Substitutions in a nanobody against the CyaB peptidase domain

Our target is the peptidase C39 domain of CyaB, the cyclolysin secretion/processing ATP-binding protein of Bordetella pertussis.

Target sequence: QCASVPDSGLLCLVMLARYHGLAADPEQLRHEFAEQAFCSETIQLAARRVGLKVRRHRPAPARLPRAPLPAIALDRQGGYFVLARFEPGADQAVLIQRPGQAPARLGQAEFEALWAGELLLC

Starting nanobody, numbered sequentially rather than by an antibody scheme: EVQLVESGGGLVQPGGSLTLSCAASGSIFGLYPMAWYRQAPGKKRELVAGIYGGGRTDYMDSVKGRFTISRDNAKNSVYLQMNSLRAEDTAVYYCAALWLLGLSDEYDYWGQGTLVTVSS

Structure prediction before any mutation:
């Protein structure tokens, strides 16, 4: 399913690398992995090339607030977005960033509708 | 929408210390690397210190060993501890947040600045 949104995994990896202060050139990575869609396996391989170690997890809902964030998250349409932070408090907002967009604040229901239950953790 | 508000600037004697604070309002603080820039009269704005995820920091050469950048994500704040201040450190200091996925060198968010004057 990730093949239907081919650049989102790559762009999320670049976002995560830059968050950590690591060099990541999206055109160089796209060229190096041109035969492969940026699904979880390719994202993990490309992460190692830029100095990140990421692993796939499917955390139980009770464990999700303990996940090391920011992380790359699978959406229900087969694309990826960055899950940045859970905000405690009355709103219980979820902060995300989709590739190429400004960060967004979601409610719990919106996040549950978006997220497919898989994370790539650093 | 994010707002960055600097505080802690002022007049200080050479050799003195100041701590600058940058409070981020809004909900996106944890997504951005943060930095302090400064601009002295007649000079271009320059990067002073940056702090990234995972704790990596960068400093311009002239402030290494004297300045320390830190962040407190629980308080949505970034700090610049400035020790052993010199007249050359006189400038307006700006807090900035860098886009994680920028295709340009433009910063999305800047504070209005806080003046540091080092004068005997």
């Amino acid at each position: 399913q990730c093949a239907s949104v081919p650049d989102s995994g790559l762009l999320c990896l670049v976002m995560l690398a830059r968050y950590h202060g690591l060099a990541a050139d999206p055109e160089q990575l796209r060229h190096e992995f041109a035969e492969q869609a940026f699904c979880s396996e390719t994202i993990q391989l490309a992460a190692r090339r830029v100095g990140l170690k990421v692993r796939r997890h499917r955390p139980a809902p009770a464990r999700l607030p303990r996940a090391p964030l920011p992380a790359i998250a699978l959406d229900r349409q087969g694309g990826y977005f960055v899950l940045a932070r859970f905000e405690p408090g009355a709103d219980q907002a979820v902060l995300i960033q989709r590739p190429g967009q400004a960060p967004a604040r979601l409610g719990q229901a919106e996040f549950e509708a978006l997220w497919a239950g898989e994370l790539l953790l650093c | 929408e994010v707002q960055l508000v600097e505080s802690g600037g002022g007049l200080v004697q050479p050799g003195g210390s100041l701590t600058l604070s940058c409070a981020a309002s809004g909900s996106i603080f944890g997504l951005y690397p943060m930095a302090w820039y400064r601009q002295a009269p007649g000079k271009k704005r320059e990067l002073v210190a940056g702090i990234y995820g995972g704790g990596r920091t960068d400093y311009m050469d002239s402030v290494k060993g004297r300045f320390t950048i830190s962040r407190d994500n629980a308080k949505n704040s970034v700090y610049l501890q400035m020790n052993s201040l010199r007249a050359e450190d006189t400038a307006v200091y700006y807090c900035a947040a860098l886009w994680l996925l920028g295709l340009s060198d433009e910063y999305d968010y800047w504070g209005q600045g806080t003046l540091v004057t080092v004068s005997s």

Every structure and outcome here is a computational prediction, untested by experiment.

We begin with two substitutions in the binder's CDR1, G30W and L31Y. This candidate underperforms the starting design in silico. Neither design settles convincingly on the target, so we have no contacts to explain why, and the start remains our baseline.

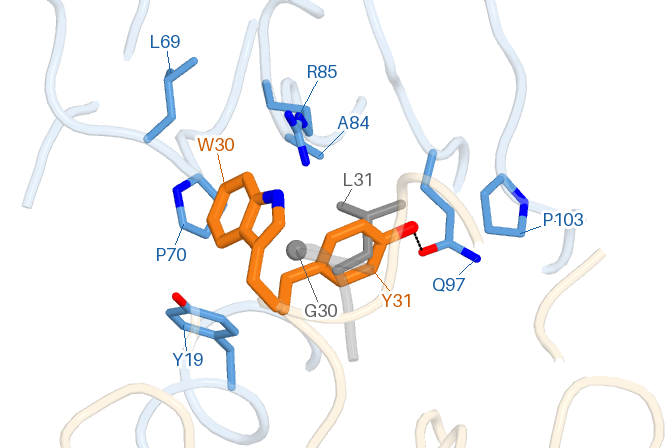
Binder substitutions G30W and L31Y are shown with target Y19, P70 and R85, with old side chains gray, new ones orange and target residues blue. In every panel, a dashed line is a polar contact in that particular model; a bond that most other predictions lack is treated as absent in the text.

Next come F29D and Y32L, also in CDR1, and the computed result is about level with the baseline. With two aromatic rings gone, the nanobody's placement is still uncertain, and we keep neither change.

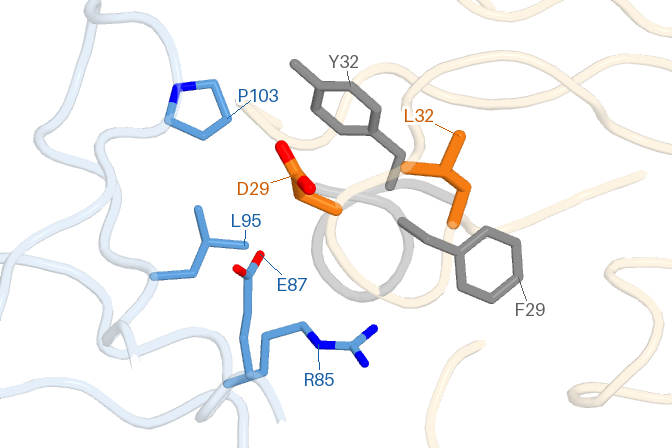
F29D and Y32L appear with target R85, E87, L95 and P103.

Pairing G53H in CDR2 with L101E in CDR3 gives a candidate that underperforms in silico. Again there is no reliable interface to interpret, and the baseline stands.

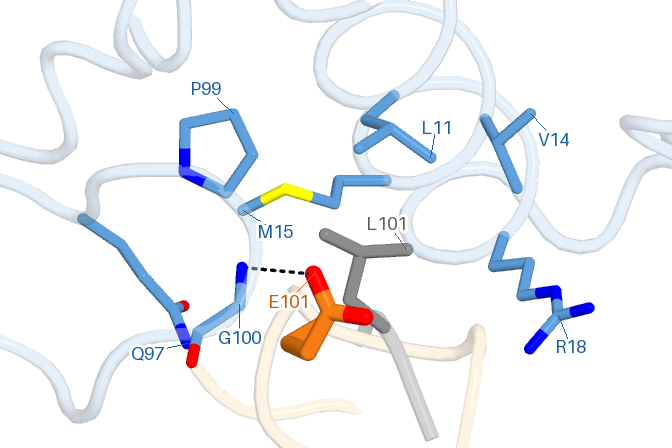
L101E is drawn with target M15, R18 and Q97.

Now take G102S, in CDR3. It outperforms in silico and becomes the baseline. The nanobody now has a credible placement, although the serine only grazes target R18. Since serine allows fewer backbone conformations than glycine, it may help by steadying the loop.

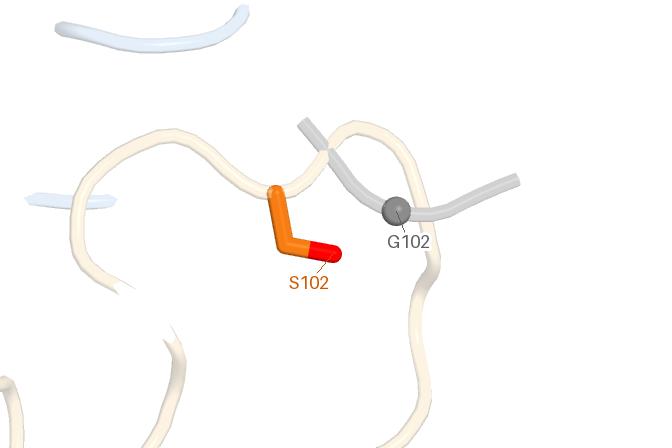
G102S is shown in close-up.

Adding G30S in CDR1 and G54A in CDR2 leaves predicted performance essentially unchanged. The serine, like the glycine, brushes target Y19, and it just reaches R85. Position 54 goes from skimming target H20 to resting against Y19 and H20, with a backbone-to-backbone hydrogen bond to Y19. But the nanobody shifts, gaining contacts with target P70, P103 and R105 while losing others with L11, Y19 and H20. These changes may cancel out, and the pair is set aside.

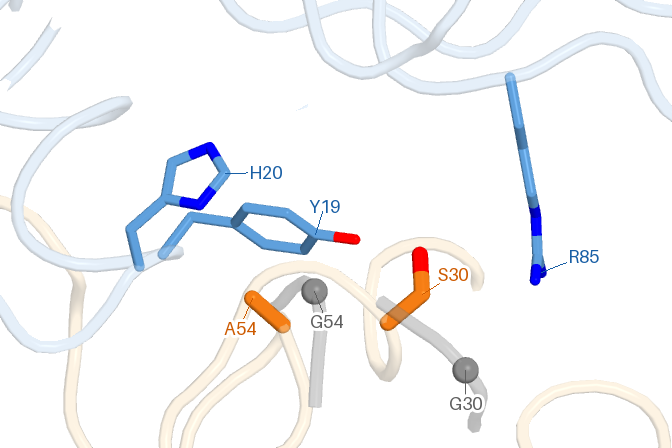
G30S and G54A appear with target Y19, H20 and R85.

With P33K in CDR1 and D58N in CDR2, the next candidate outperforms by a wide margin in silico, and both are carried forward. Binder P33 lies against target Y19, whereas the lysine has no lasting partner, and position 58 has none before or after. The gains are in CDR3: W99 hydrogen-bonds to target Q97, and L100 settles against target R18 and bonds to it through its backbone. Binder Y52, G53 and L101 each give up a contact. Removing proline may let the loops reseat, but we cannot separate the two substitutions.

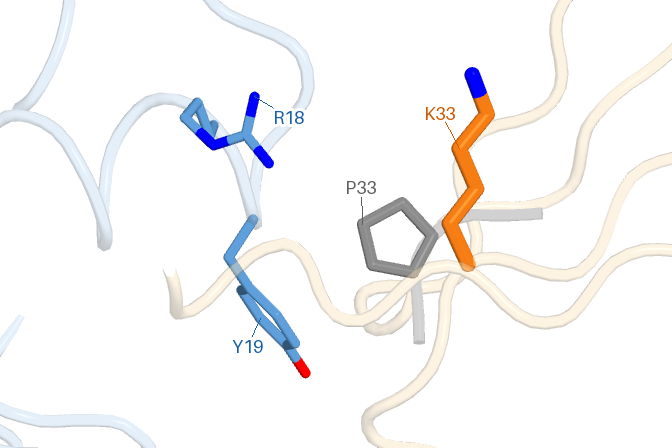
P33K is drawn with target R18 and Y19.

What about K33R? In silico, it underperforms badly. Unlike the lysine, the arginine brings its positive charge close to target R18. Binder L100 loses its hold on R18, and the earlier Y52 and G53 contacts return. Both side chains are positive, so the likely problem is where the charge ends up.

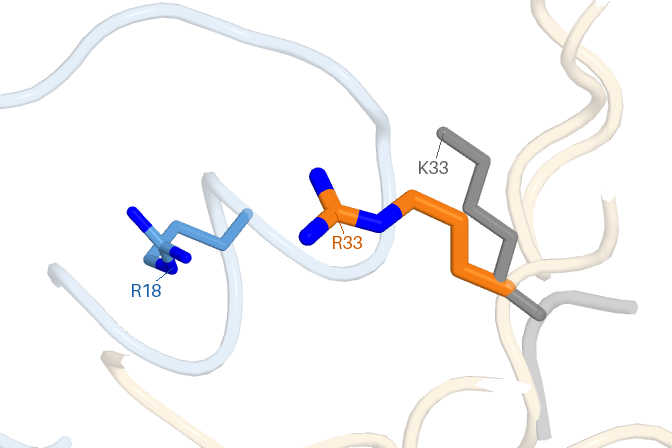
K33R is shown with target R18.

We now see G54A alone, and it outperforms in silico, giving us a new baseline. Where glycine only brushes target Y19, alanine rests on target H20, plausibly filling a small gap with its methyl group. Its earlier appearance came with G30S and a different baseline, so its value seems to depend on context.

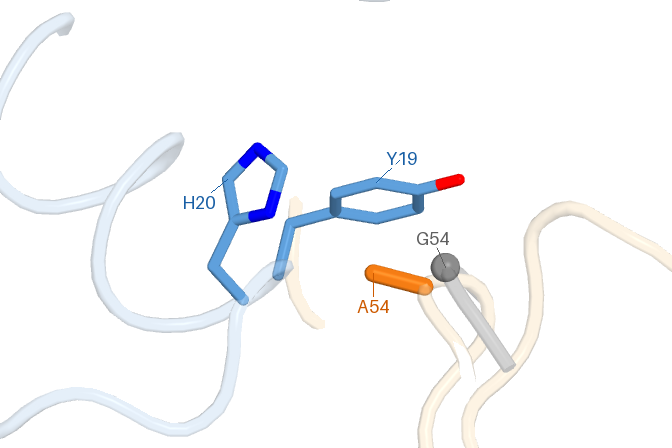
G54A appears with target Y19 and H20.

The candidate combining R56N in CDR2 with S102A in CDR3 strongly underperforms in silico and is dropped. Binder R56 hydrogen-bonds to the backbone of target H20 and lies against G21, while the shorter asparagine hardly reaches H20. Binder position 102 keeps its hydrogen bond to target R18, which uses the backbone and needs no hydroxyl. That points toward the loss of arginine, although neither change is tested alone.

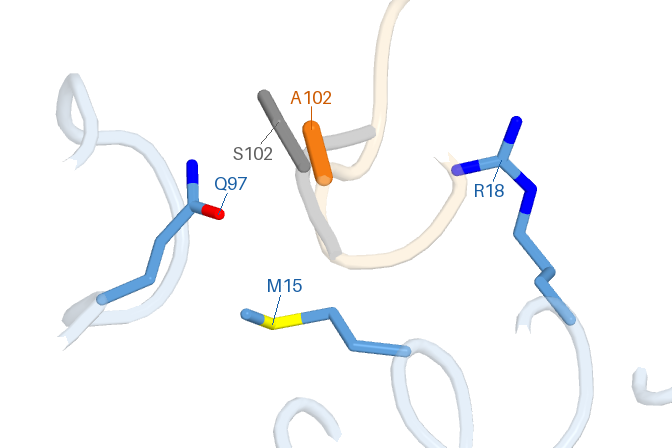
S102A is drawn with target M15, R18 and Q97.

Two CDR3 substitutions, L103E and Y107N, together probably underperform in silico, so the baseline holds. The leucine sits against target M15, a natural hydrophobic partner, while glutamate only skims target L11 and R18. The tyrosine covers target A102 and P103 and hydrogen-bonds to the A102 backbone, and asparagine keeps none of this. Either loss could matter.

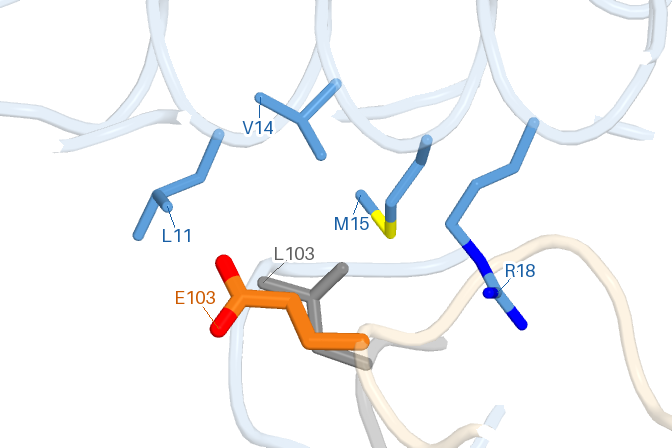
L103E is shown with target L11, V14, M15 and R18.

Staying in CDR3, we try L100I, which underperforms heavily in silico and is discarded. Leucine lies against target R18 and Y19, with its backbone hydrogen-bonded to R18. Isoleucine retains only Y19, and binder L31 and L101 also lose contacts. The two side chains are the same size, but isoleucine branches closer to the backbone, which may disturb the loop's fit around R18.

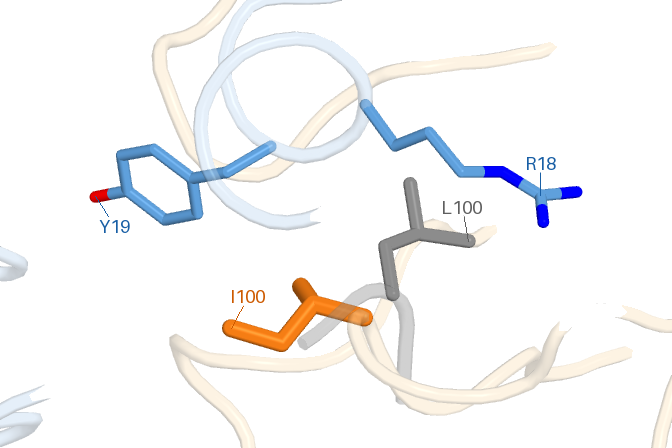
L100I appears with target R18 and Y19.

Back in CDR1, L31W underperforms by a large margin in silico, so leucine stays. Tryptophan preserves the leucine's contacts with target Y19 and R85, and adds both packing and a hydrogen bond at target A84. The contacts do not explain this result, and they remind us that a busier interface need not be a better one.

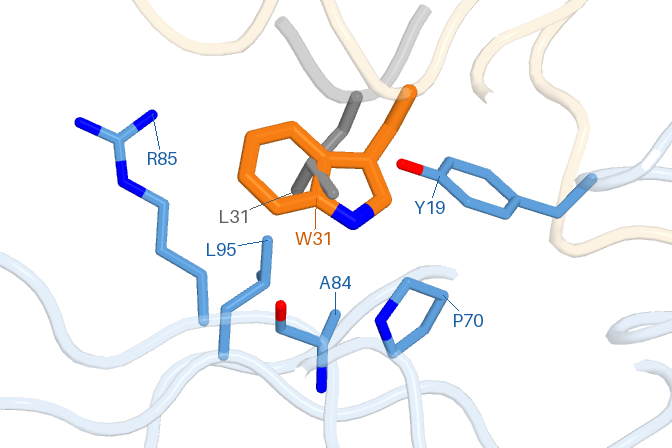
L31W is drawn with target Y19, P70, A84 and R85.

Next we combine S27K in CDR1 with R56Y in CDR2. The candidate underperforms in silico and is not kept. Lysine retains the serine's backbone hydrogen bond to target R85 but places a positive charge near target R105. Tyrosine loses the arginine's bond to the target H20 backbone and only grazes H20 and G21. Repulsion, the lost bond or both could be responsible.

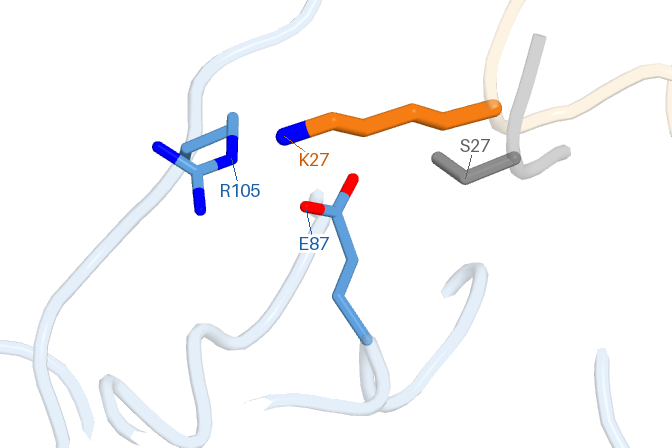
S27K is shown with target E87 and R105.

With I28G and G30S, both in CDR1, the candidate outperforms in silico and becomes the baseline. Isoleucine's packing against target L95 gives way to a faint contact between glycine and target R85, while position 30 brushes target Y19 as before. Nothing here accounts for the gain. The loop may adopt a more comfortable shape, but neither substitution can take the credit alone.

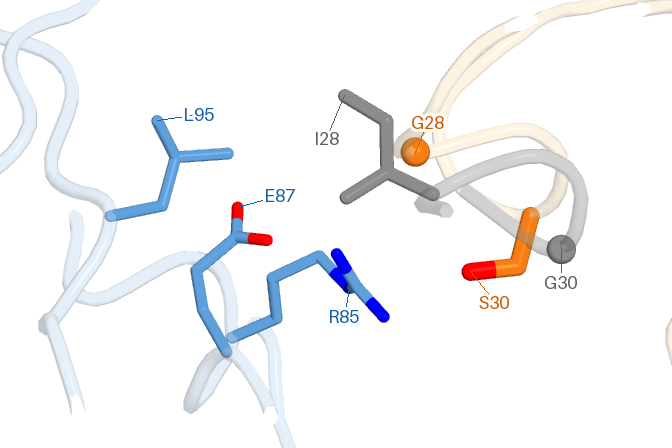
I28G and G30S appear with target R85, E87 and L95.

Now consider S30Y in CDR1 with A54F in CDR2. In silico, the pair underperforms severely and is rejected. In the baseline, S30 brushes target Y19, while A54 nestles against Y19 and H20 and shares a backbone hydrogen bond with Y19. With the two rings added, the nanobody can no longer be placed reliably, suggesting that at least one position lacks the room.

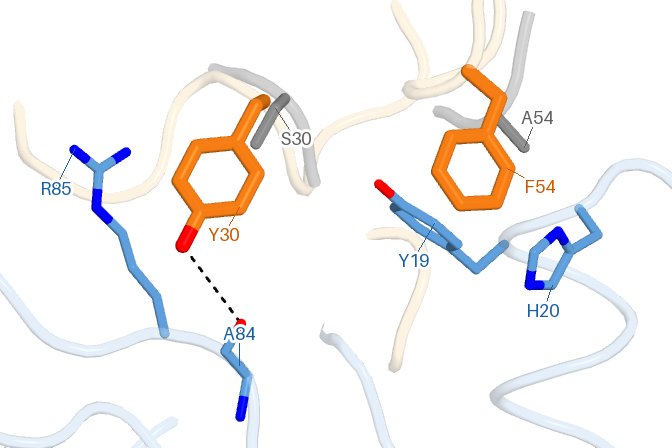
S30Y and A54F are drawn with target Y19, H20, A84 and R85.

The best design overall therefore carries I28G, G30S, P33K, G54A, D58N and G102S. It far outperforms the start in silico, and its interface is predicted with confidence.

Final sequence: EVQLVESGGGLVQPGGSLTLSCAASGSGFSLYKMAWYRQAPGKKRELVAGIYGAGRTNYMDSVKGRFTISRDNAKNSVYLQMNSLRAEDTAVYYCAALWLLSLSDEYDYWGQGTLVTVSS

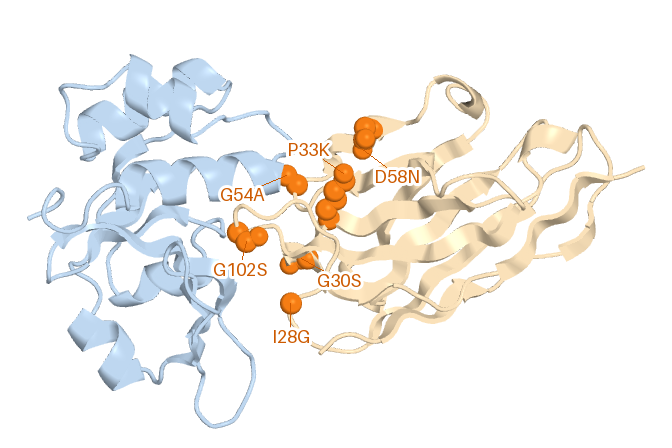
The whole final complex shows the target in pale blue and the binder in pale orange, with side chains that differ from the start as orange spheres.

So what does this target want? The predictions favor a CDR3 that cradles target R18, with hydrogen bonds from the backbones of binder W99, L100, S102 and S104 and a salt bridge from the acidic D105. Loop shape appears to matter here, with leucine preferred to isoleucine at 100 and serine to glycine at 102. Hydrophobic side chains surround this center: binder L101 meets target M15, V82 and Q97, binder L103 meets target V14, and W99 lies on target P103 while hydrogen-bonding to Q97.

Along target Y19 to L22, the predictions favor small residues at binder positions 53 and 54, whose backbones both bond to that of Y19, with alanine adding packing at 54. Beside them, binder Y52 rests on target G21, and the long R56 reaches the target H20 backbone. In CDR1, they favor leucine at 31, against target Y19, P70 and R85.

The same predictions argue against arginine at binder position 33, tryptophan at 31, and aromatic rings at 30 and 54 together. Less directly, they discourage replacing R56 or bringing positive charge near target R105. Above all, they favor side chains that let the binder's backbone keep its hydrogen bonds to target R18 and Y19.